Side-chain swaps in a minibinder against an Xcc1710-like domain-containing protein

The target was an Xcc1710-like domain-containing protein, with the sequence: MKLHQDSSGALNTVTGYGAGYVDINLERHTGSIIVMPEKPVISWPVSSFEALSPEHFALLIEPAPEVVIFGSGERLRFPHPRLTAALAAHRIGVETMDFKAACRTYNILMAEGRKVAAALLIEG

The starting minibinder had the sequence: SRREEAAIREARRAIEEARRGTREGIEKALRALERMGRGAKEFLKLMVAFLDVLYDARESGVITPEERYEIAKRLRKKFERIEEEERRARQ

The two are predicted to dock like this:
């Protein structure tokens, strides 16, 4: 007999976003986060694009999503390939877009049942 | 069922009309979503599409941040009810 509830009731959904914040399942986050459909929201310890390091992206190797949606903040900025090289070596693609597009794309892929992670940079 | 399929099509159409950013369109889309029954996966997809409409409506001032939050809360609770009903039907 199965005692554990279906995890779909816990799916992490972006329920809102705006300048300096994103709401996951109605809970507000004002710092950078990594969000995946069926894992706890992870605080992402980076607060500016210029502070990004390979270690910030390497955090995504262990959960091994099919794709990482990188939200680069209010404007589109592409991380230097050195920053994402470890993910590429593990066959994890990175799609870069601005914050609003990242929130929307994450929701679409999550709702389709894809193993997606969004790494959302929130500056300031 | 054909009734469920019609409800999905009606909700999808109402959400597309709500992209024009009127309160009336948003209220119509909300009612269409709240009339949906089974189909947690389809509801989730439509809810996600509607959340995009709500974000744009809040940015343009058509709805307040509080209104957006309350609508999102209603939709999430409905999604959870649909999921629970599907889980019970499978047991």
């Amino acid at each position: 007999m199965k005692l554990h509830q279906d995890s779909s009731g816990a799916l992490n959904t972006v329920t809102g976003y705006g300048a300096g914040y994103v709401d996951i399942n109605l809970e507000r986050h004002t710092g950078s986060i990594i969000v995946m459909p069926e894992k706890p929201v992870i605080s992402w310890p980076v607060s500016s694009f210029e502070a990004l390091s390979p270690e910030h992206f390497a955090l995504l190797i262990e959960p091994a999503p099919e794709v990482v949606i990188f939200g680069s903040g209010e404007r589109l900025r592409f991380p230097h390939p050195r920053l994402t090289a470890a993910l590429a070596a593990h066959r994890i693609g990175v799609e870069t877009m601005d914050f609003k597009a990242a929130c929307r794309t994450y929701n679409i892929l999550m709702a389709e049942g894809r193993k997606v992670a969004a790494a959302l940079l929130i500056e300031g | 069922s054909r009734r469920e399929e019609a409800a999905i099509r009606e909700a999808r159409r109402a959400i597309e009309e709500a992209r024009r950013g009127t309160r009336e369109g948003i209220e119509k889309a909300l009612r269409a979503l709240e009339r949906m029954g089974r189909g947690a996966k389809e509801f989730l997809k439509l809810m996600v599409a509607f959340l995009d409409v709500l974000y744009d409506a809040r940015e343009s001032g058509v709805i307040t941040p509080e209104e957006r939050y309350e609508i999102a809360k209603r939709l999430r609770k409905k999604f959870e009810r649909i999921e629970e009903e599907e889980r019970r039907a499978r047991q």

Every structure and binding outcome described here was computed, and none was measured.

The first variant put leucine in place of the binder's Glu84, and the predicted consequence for complex formation was a large loss. Neither side chain kept a steady contact with the target from this site in helix 4, so the contacts did not explain the result. The starting design remained the parent, the sequence on which further swaps were made.

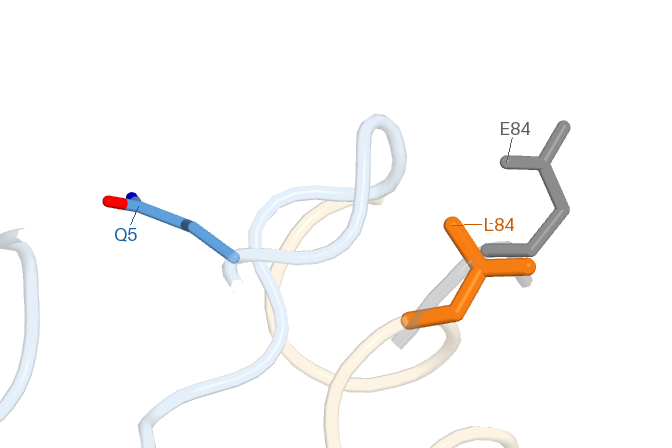
Leucine (orange) in place of the binder's Glu84 (gray), shown with target Gln5 (blue). Only one of the repeated predictions is pictured each time, with dashes for its possible hydrogen bonds; the description keeps to bonds found in a majority of the models.

With tyrosine in place of Ala72, also in the binder's helix 4, predicted binding was far worse than that of the parent. Alanine had only grazed target Thr15 and Leu26, whereas tyrosine packed against both. The ring may have been too bulky for the space, making contacts of its own at the expense of the surrounding fit.

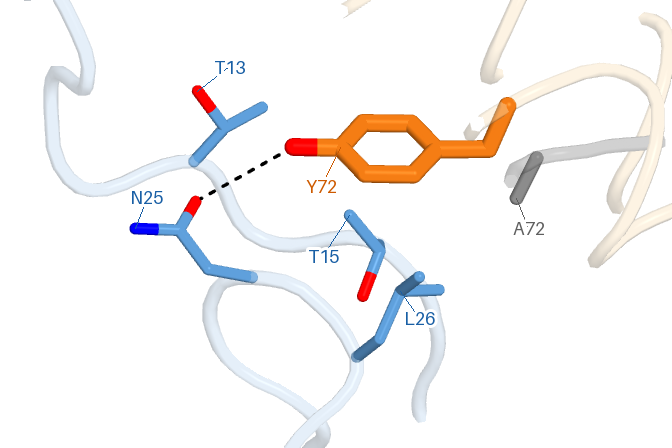
Tyrosine in place of Ala72, with target Thr13, Thr15, Asn25 and Leu26.

The variant with glutamine in place of the binder's Leu51 fell sharply in computed affinity. Leucine had rested against target Thr15 from helix 3, and with glutamine the complex could not be modelled with confidence. A polar amide was probably a poor substitute for a hydrocarbon surface in a partly buried site.

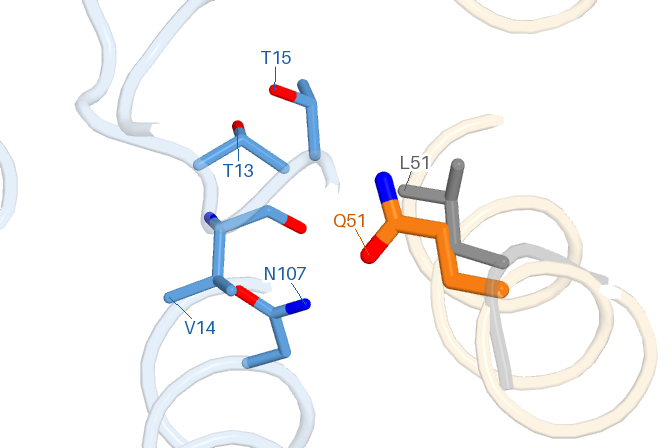
Glutamine in place of Leu51, laid onto the parent's pose, with target Thr13, Val14, Thr15 and Asn107.

Given isoleucine in place of the binder's Lys41, binding was expected to be greatly diminished. This helix 3 lysine had brushed target Ala111 and Glu112, while isoleucine made no lasting contact. Losing a positive charge near the glutamate may have mattered, although such light contacts hardly accounted for so large an effect.

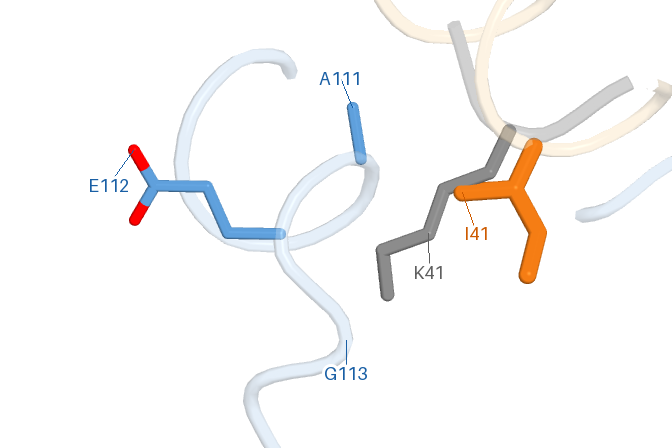
Isoleucine in place of Lys41, with target Ala111, Glu112 and Gly113.

Asparagine in place of the binder's Leu44 made no appreciable difference to predicted complex formation. Leucine, in helix 3, had lain against Met110 and Ala111 on a target helix, and the smaller, polar asparagine kept only the alanine contact. The contact with methionine therefore seemed dispensable, but the swap offered no advantage and was not kept.

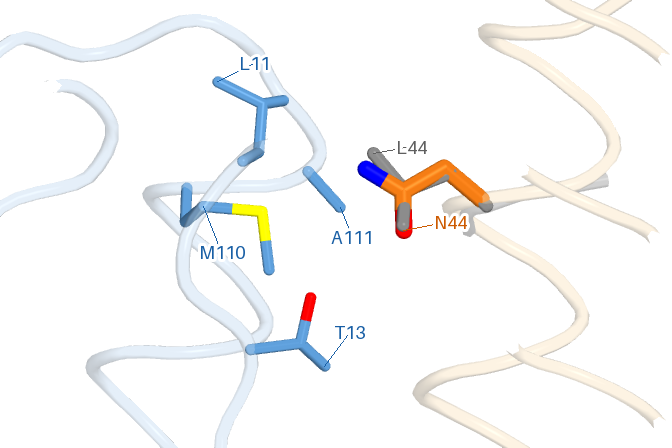
Asparagine in place of Leu44, with target Leu11, Thr13, Met110 and Ala111.

Modelled binding with leucine in place of the binder's Lys45 was on par with that of the parent. Lysine had reached target Ala111 and Glu112, whereas leucine met Ala111 alone. A positive charge was apparently unnecessary at this helix 3 position despite the nearby acid, and the parent stayed unchanged.

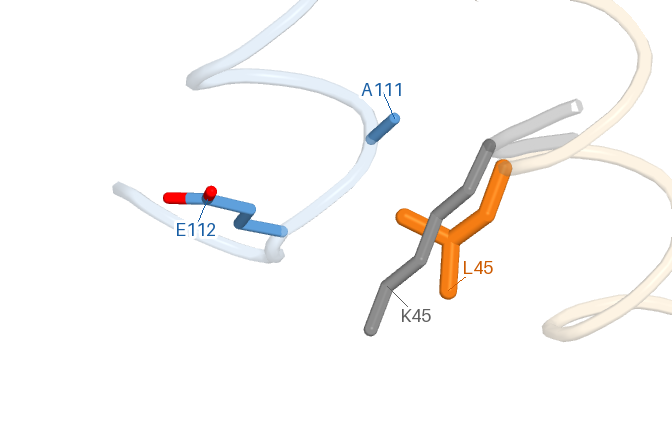
Leucine in place of Lys45, with target Ala111 and Glu112.

For the variant with serine in place of the binder's Met47, predicted affidence in the target dropped steeply. Methionine had made only glancing contact with target Thr13, yet the serine variant had no reliable placement on the target. The long nonpolar side chain may have supported helix 3 within the binder's own fold, a role that target contacts would not reveal.

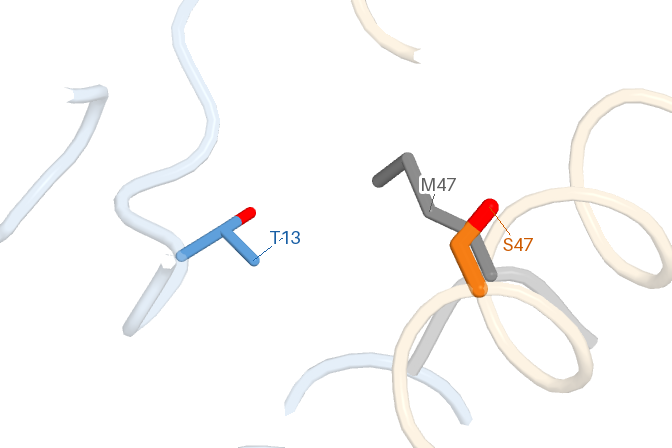
Serine in place of Met47, laid onto the parent's pose, with target Thr13.

With methionine in place of the binder's Val48, much weaker binding was expected. Valine had nestled between helix 3 and the target's Asn107 and Ile108, and the swap left the arrangement of the complex uncertain. Since both side chains are nonpolar, shape was the likelier cause, with compact valine fitting where the longer methionine could not.

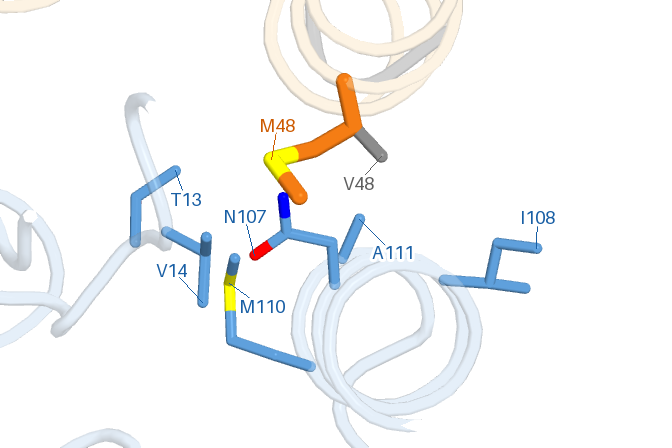
Methionine in place of Val48, laid onto the parent's pose, with target Asn107, Ile108, Met110 and Ala111.

Glutamate in place of the binder's Arg58 brought a predicted gain in complex formation. Arginine had made no steady target contact from helix 3, and glutamate only skimmed target Tyr21, but elsewhere the binder's Arg68 gained a salt bridge with target Asp23. The charge reversal may thus have acted indirectly, by helping to position Arg68. This variant became the parent.

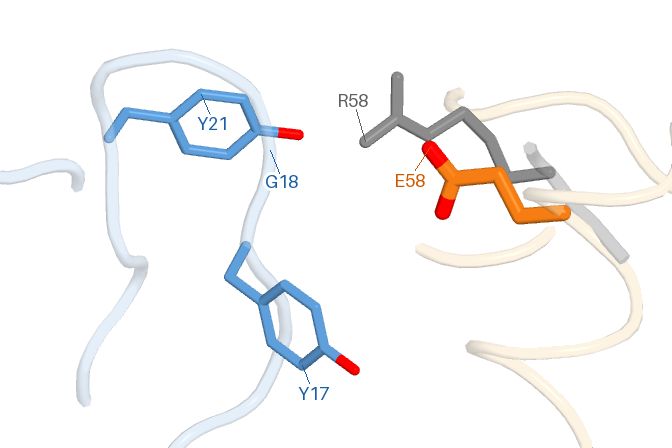
Glutamate in place of Arg58, with target Tyr17, Gly18 and Tyr21.

With glutamine in place of Asp56 and valine in place of Glu83, the binder was predicted to bind better than its parent. In helix 3, a salt bridge from Asp56 to target Arg104 gave way to a light touch, and the binder's Asp52 stopped packing against that arginine. In helix 4, valine grazed target Ser8 and Gly9 as glutamate had. The contacts offered no clear explanation, and neither swap was tested alone. Both were carried into the new parent.

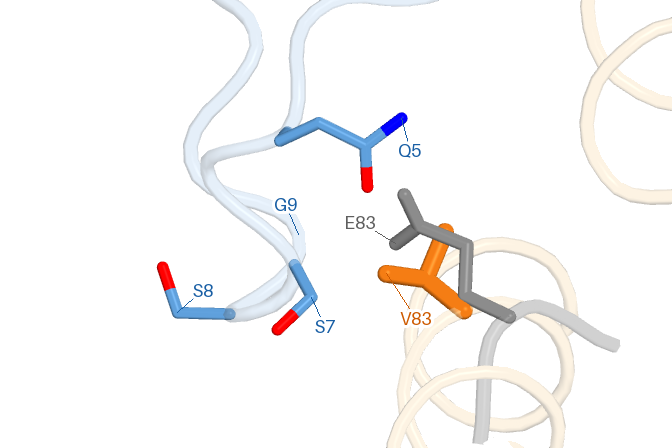
Valine in place of Glu83, with target Gln5, Ser7, Ser8 and Gly9.

The variant with tyrosine in place of the binder's Arg87 roughly maintained its computed affinity. Arginine had just reached target Ser7 from near the end of helix 4, and tyrosine held no steady contact. This peripheral position seemed to contribute little with either residue, and arginine was retained.

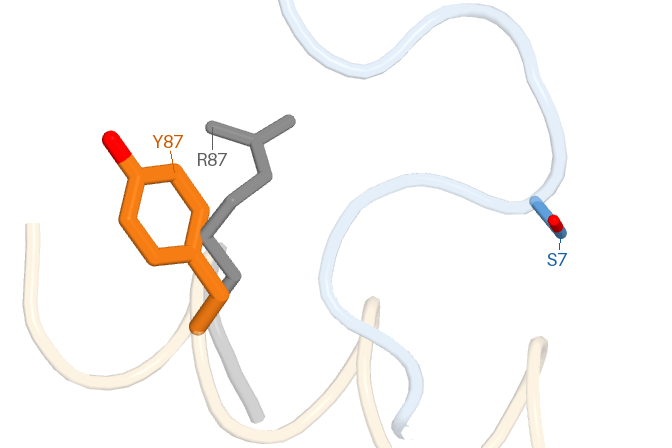
Tyrosine in place of Arg87, with target Ser7.

Given tyrosine in place of the binder's Leu44, the prediction was for greatly diminished binding. Tyrosine kept leucine's contacts with target Met110 and Ala111, added Met1 and Leu3, and formed a hydrogen bond to Thr13. Since the smaller asparagine had been tolerated here in an earlier parent, accommodating the large ring may have cost more than the added contacts returned.

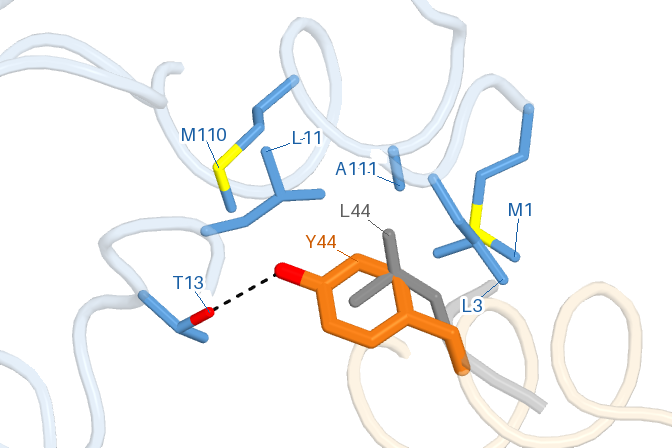
Tyrosine in place of Leu44, with target Met1, Leu3, Thr13, Met110 and Ala111.

Valine in place of the binder's Leu51 caused a large loss in predicted complex formation. In this parent, leucine lightly touched target Thr13, Val14, Thr15 and Asn107, whereas valine packed against Thr15 alone. Its neighbours shifted too: the binder's Asp52 gained contacts with target Tyr17 and Arg104, its Val48 lost target Ala111, and its Tyr55 exchanged target Val14 and Thr15 for Lys100. Taken with the glutamine variant, this suggested that both the reach and the nonpolar character of leucine helped to seat helix 3.

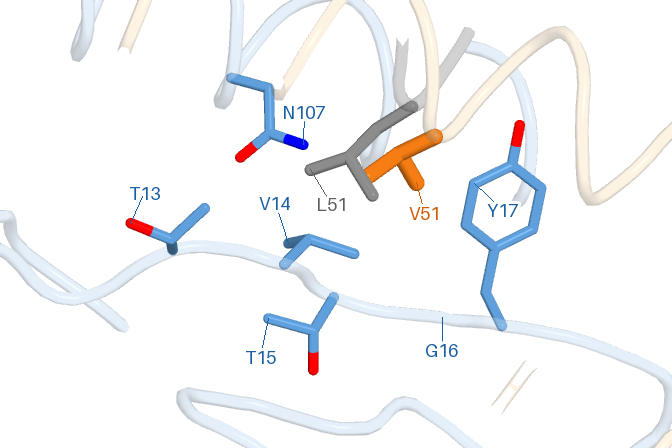
Valine in place of Leu51, with target Thr13, Val14, Thr15 and Asn107.

Modelled binding with phenylalanine in place of the binder's Tyr55 was better than that of the parent. Removing the hydroxyl ended a hydrogen bond to the backbone of target Val14. The helix 3 ring now packed against that valine, kept target Thr15, Gly16 and Tyr17, and no longer leaned on Arg104. A buried hydroxyl must give up its bonds to water, and this one may not have repaid the cost. The swap was carried forward.

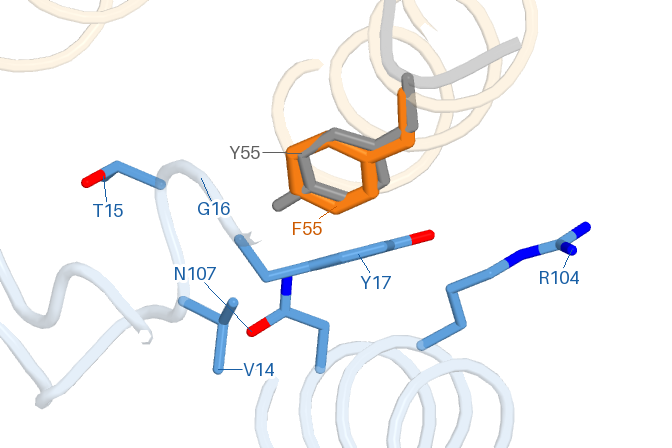
Phenylalanine in place of Tyr55, with target Val14, Thr15, Gly16, Tyr17 and Arg104.

In the variant with aspartate in place of the binder's Glu59 and tyrosine in place of its Arg76, predicted affinity held about level. The shorter acid preserved the salt bridge from helix 3 to target Lys100. In helix 4, tyrosine kept arginine's contacts with target Asn25 and Leu26, but traded packing against Ala10 and hydrogen bonds to Thr13 and the Leu11 backbone for packing against Thr13 and Thr15. The swaps could each have been neutral or could have offset one another, and neither was kept.

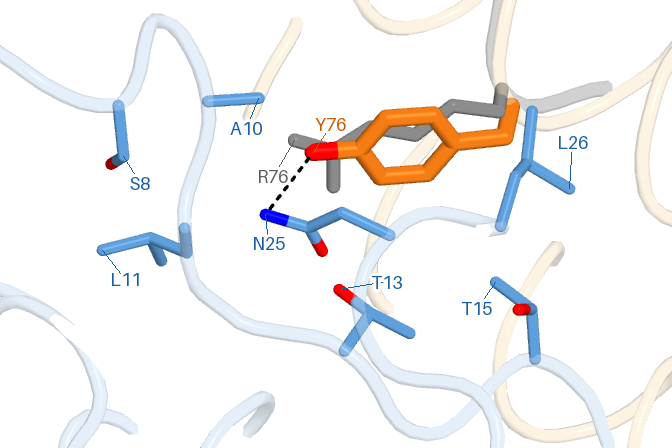
Tyrosine in place of Arg76, with target Ala10, Leu11, Thr13, Thr15, Asn25 and Leu26.

With tyrosine in place of the binder's Arg68, binding was expected to be diminished. From helix 4, arginine had formed a hydrogen bond to target Tyr21 and a salt bridge with Asp23, despite lying near the target's like-charged Arg28. Tyrosine lost both, though it still met target Gly16, packed against Thr15 and hydrogen-bonded to the Thr15 backbone. The binder's Phe55 also lost its packing against target Val14. The new contacts apparently did not make up for the old, and arginine stayed.

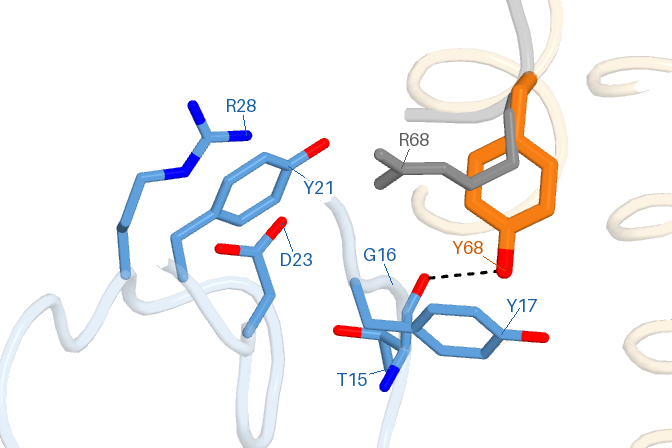
Tyrosine in place of Arg68, with target Thr15, Gly16, Tyr21, Asp23 and Arg28.

The best design overall carried Phe55, Gln56, Glu58 and Val83, and was predicted to bind far better than the start, with a confidently modelled interface. Its sequence was: SRREEAAIREARRAIEEARRGTREGIEKALRALERMGRGAKEFLKLMVAFLDVLFQAEESGVITPEERYEIAKRLRKKFERIVEEERRARQ

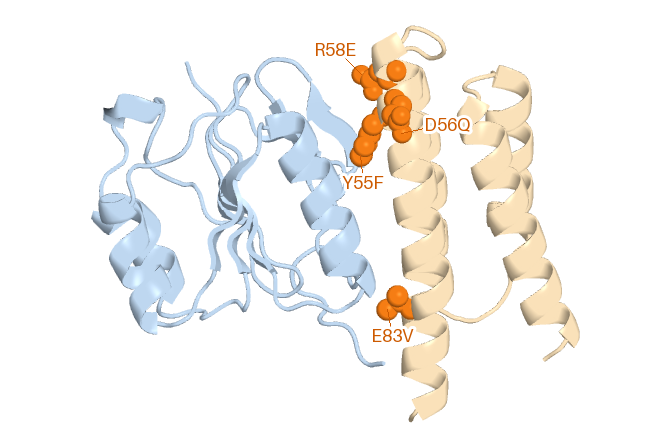
The whole final complex, with the target in pale blue, the binder in pale orange and the side chains that differ from the start as orange spheres.

The predictions favored a binder that met this target with well-fitted nonpolar side chains along helix 3: compact Val48 against target Asn107 and Ala111, Leu51 near target Thr15, and Phe55 across target Val14 to Tyr17. Beside them, the binder's acidic Asp52 and Glu59 paired with target Arg104 and Lys100. On helix 4, Arg68 engaged target Tyr21 and Asp23, Arg76 hydrogen-bonded to target Leu11, Thr13 and Asn25, Tyr69 and Lys73 covered target Leu26, and Phe79 and Val83 lay against the target's loop at Ala10 and Gly9. Glutamate was preferred to arginine at binder position 58, and Gln56 and Val83 were favored as a pair over the original acids.

The predictions argued against tyrosine at binder positions 44, 68 and 72, a longer side chain at 48, and a shorter or polar one at 51. They also favored keeping the binder's Lys41, Met47 and Glu84, although these made little or no contact with the target. Across the series, the fit of a side chain appeared to matter more than how much of the target it touched.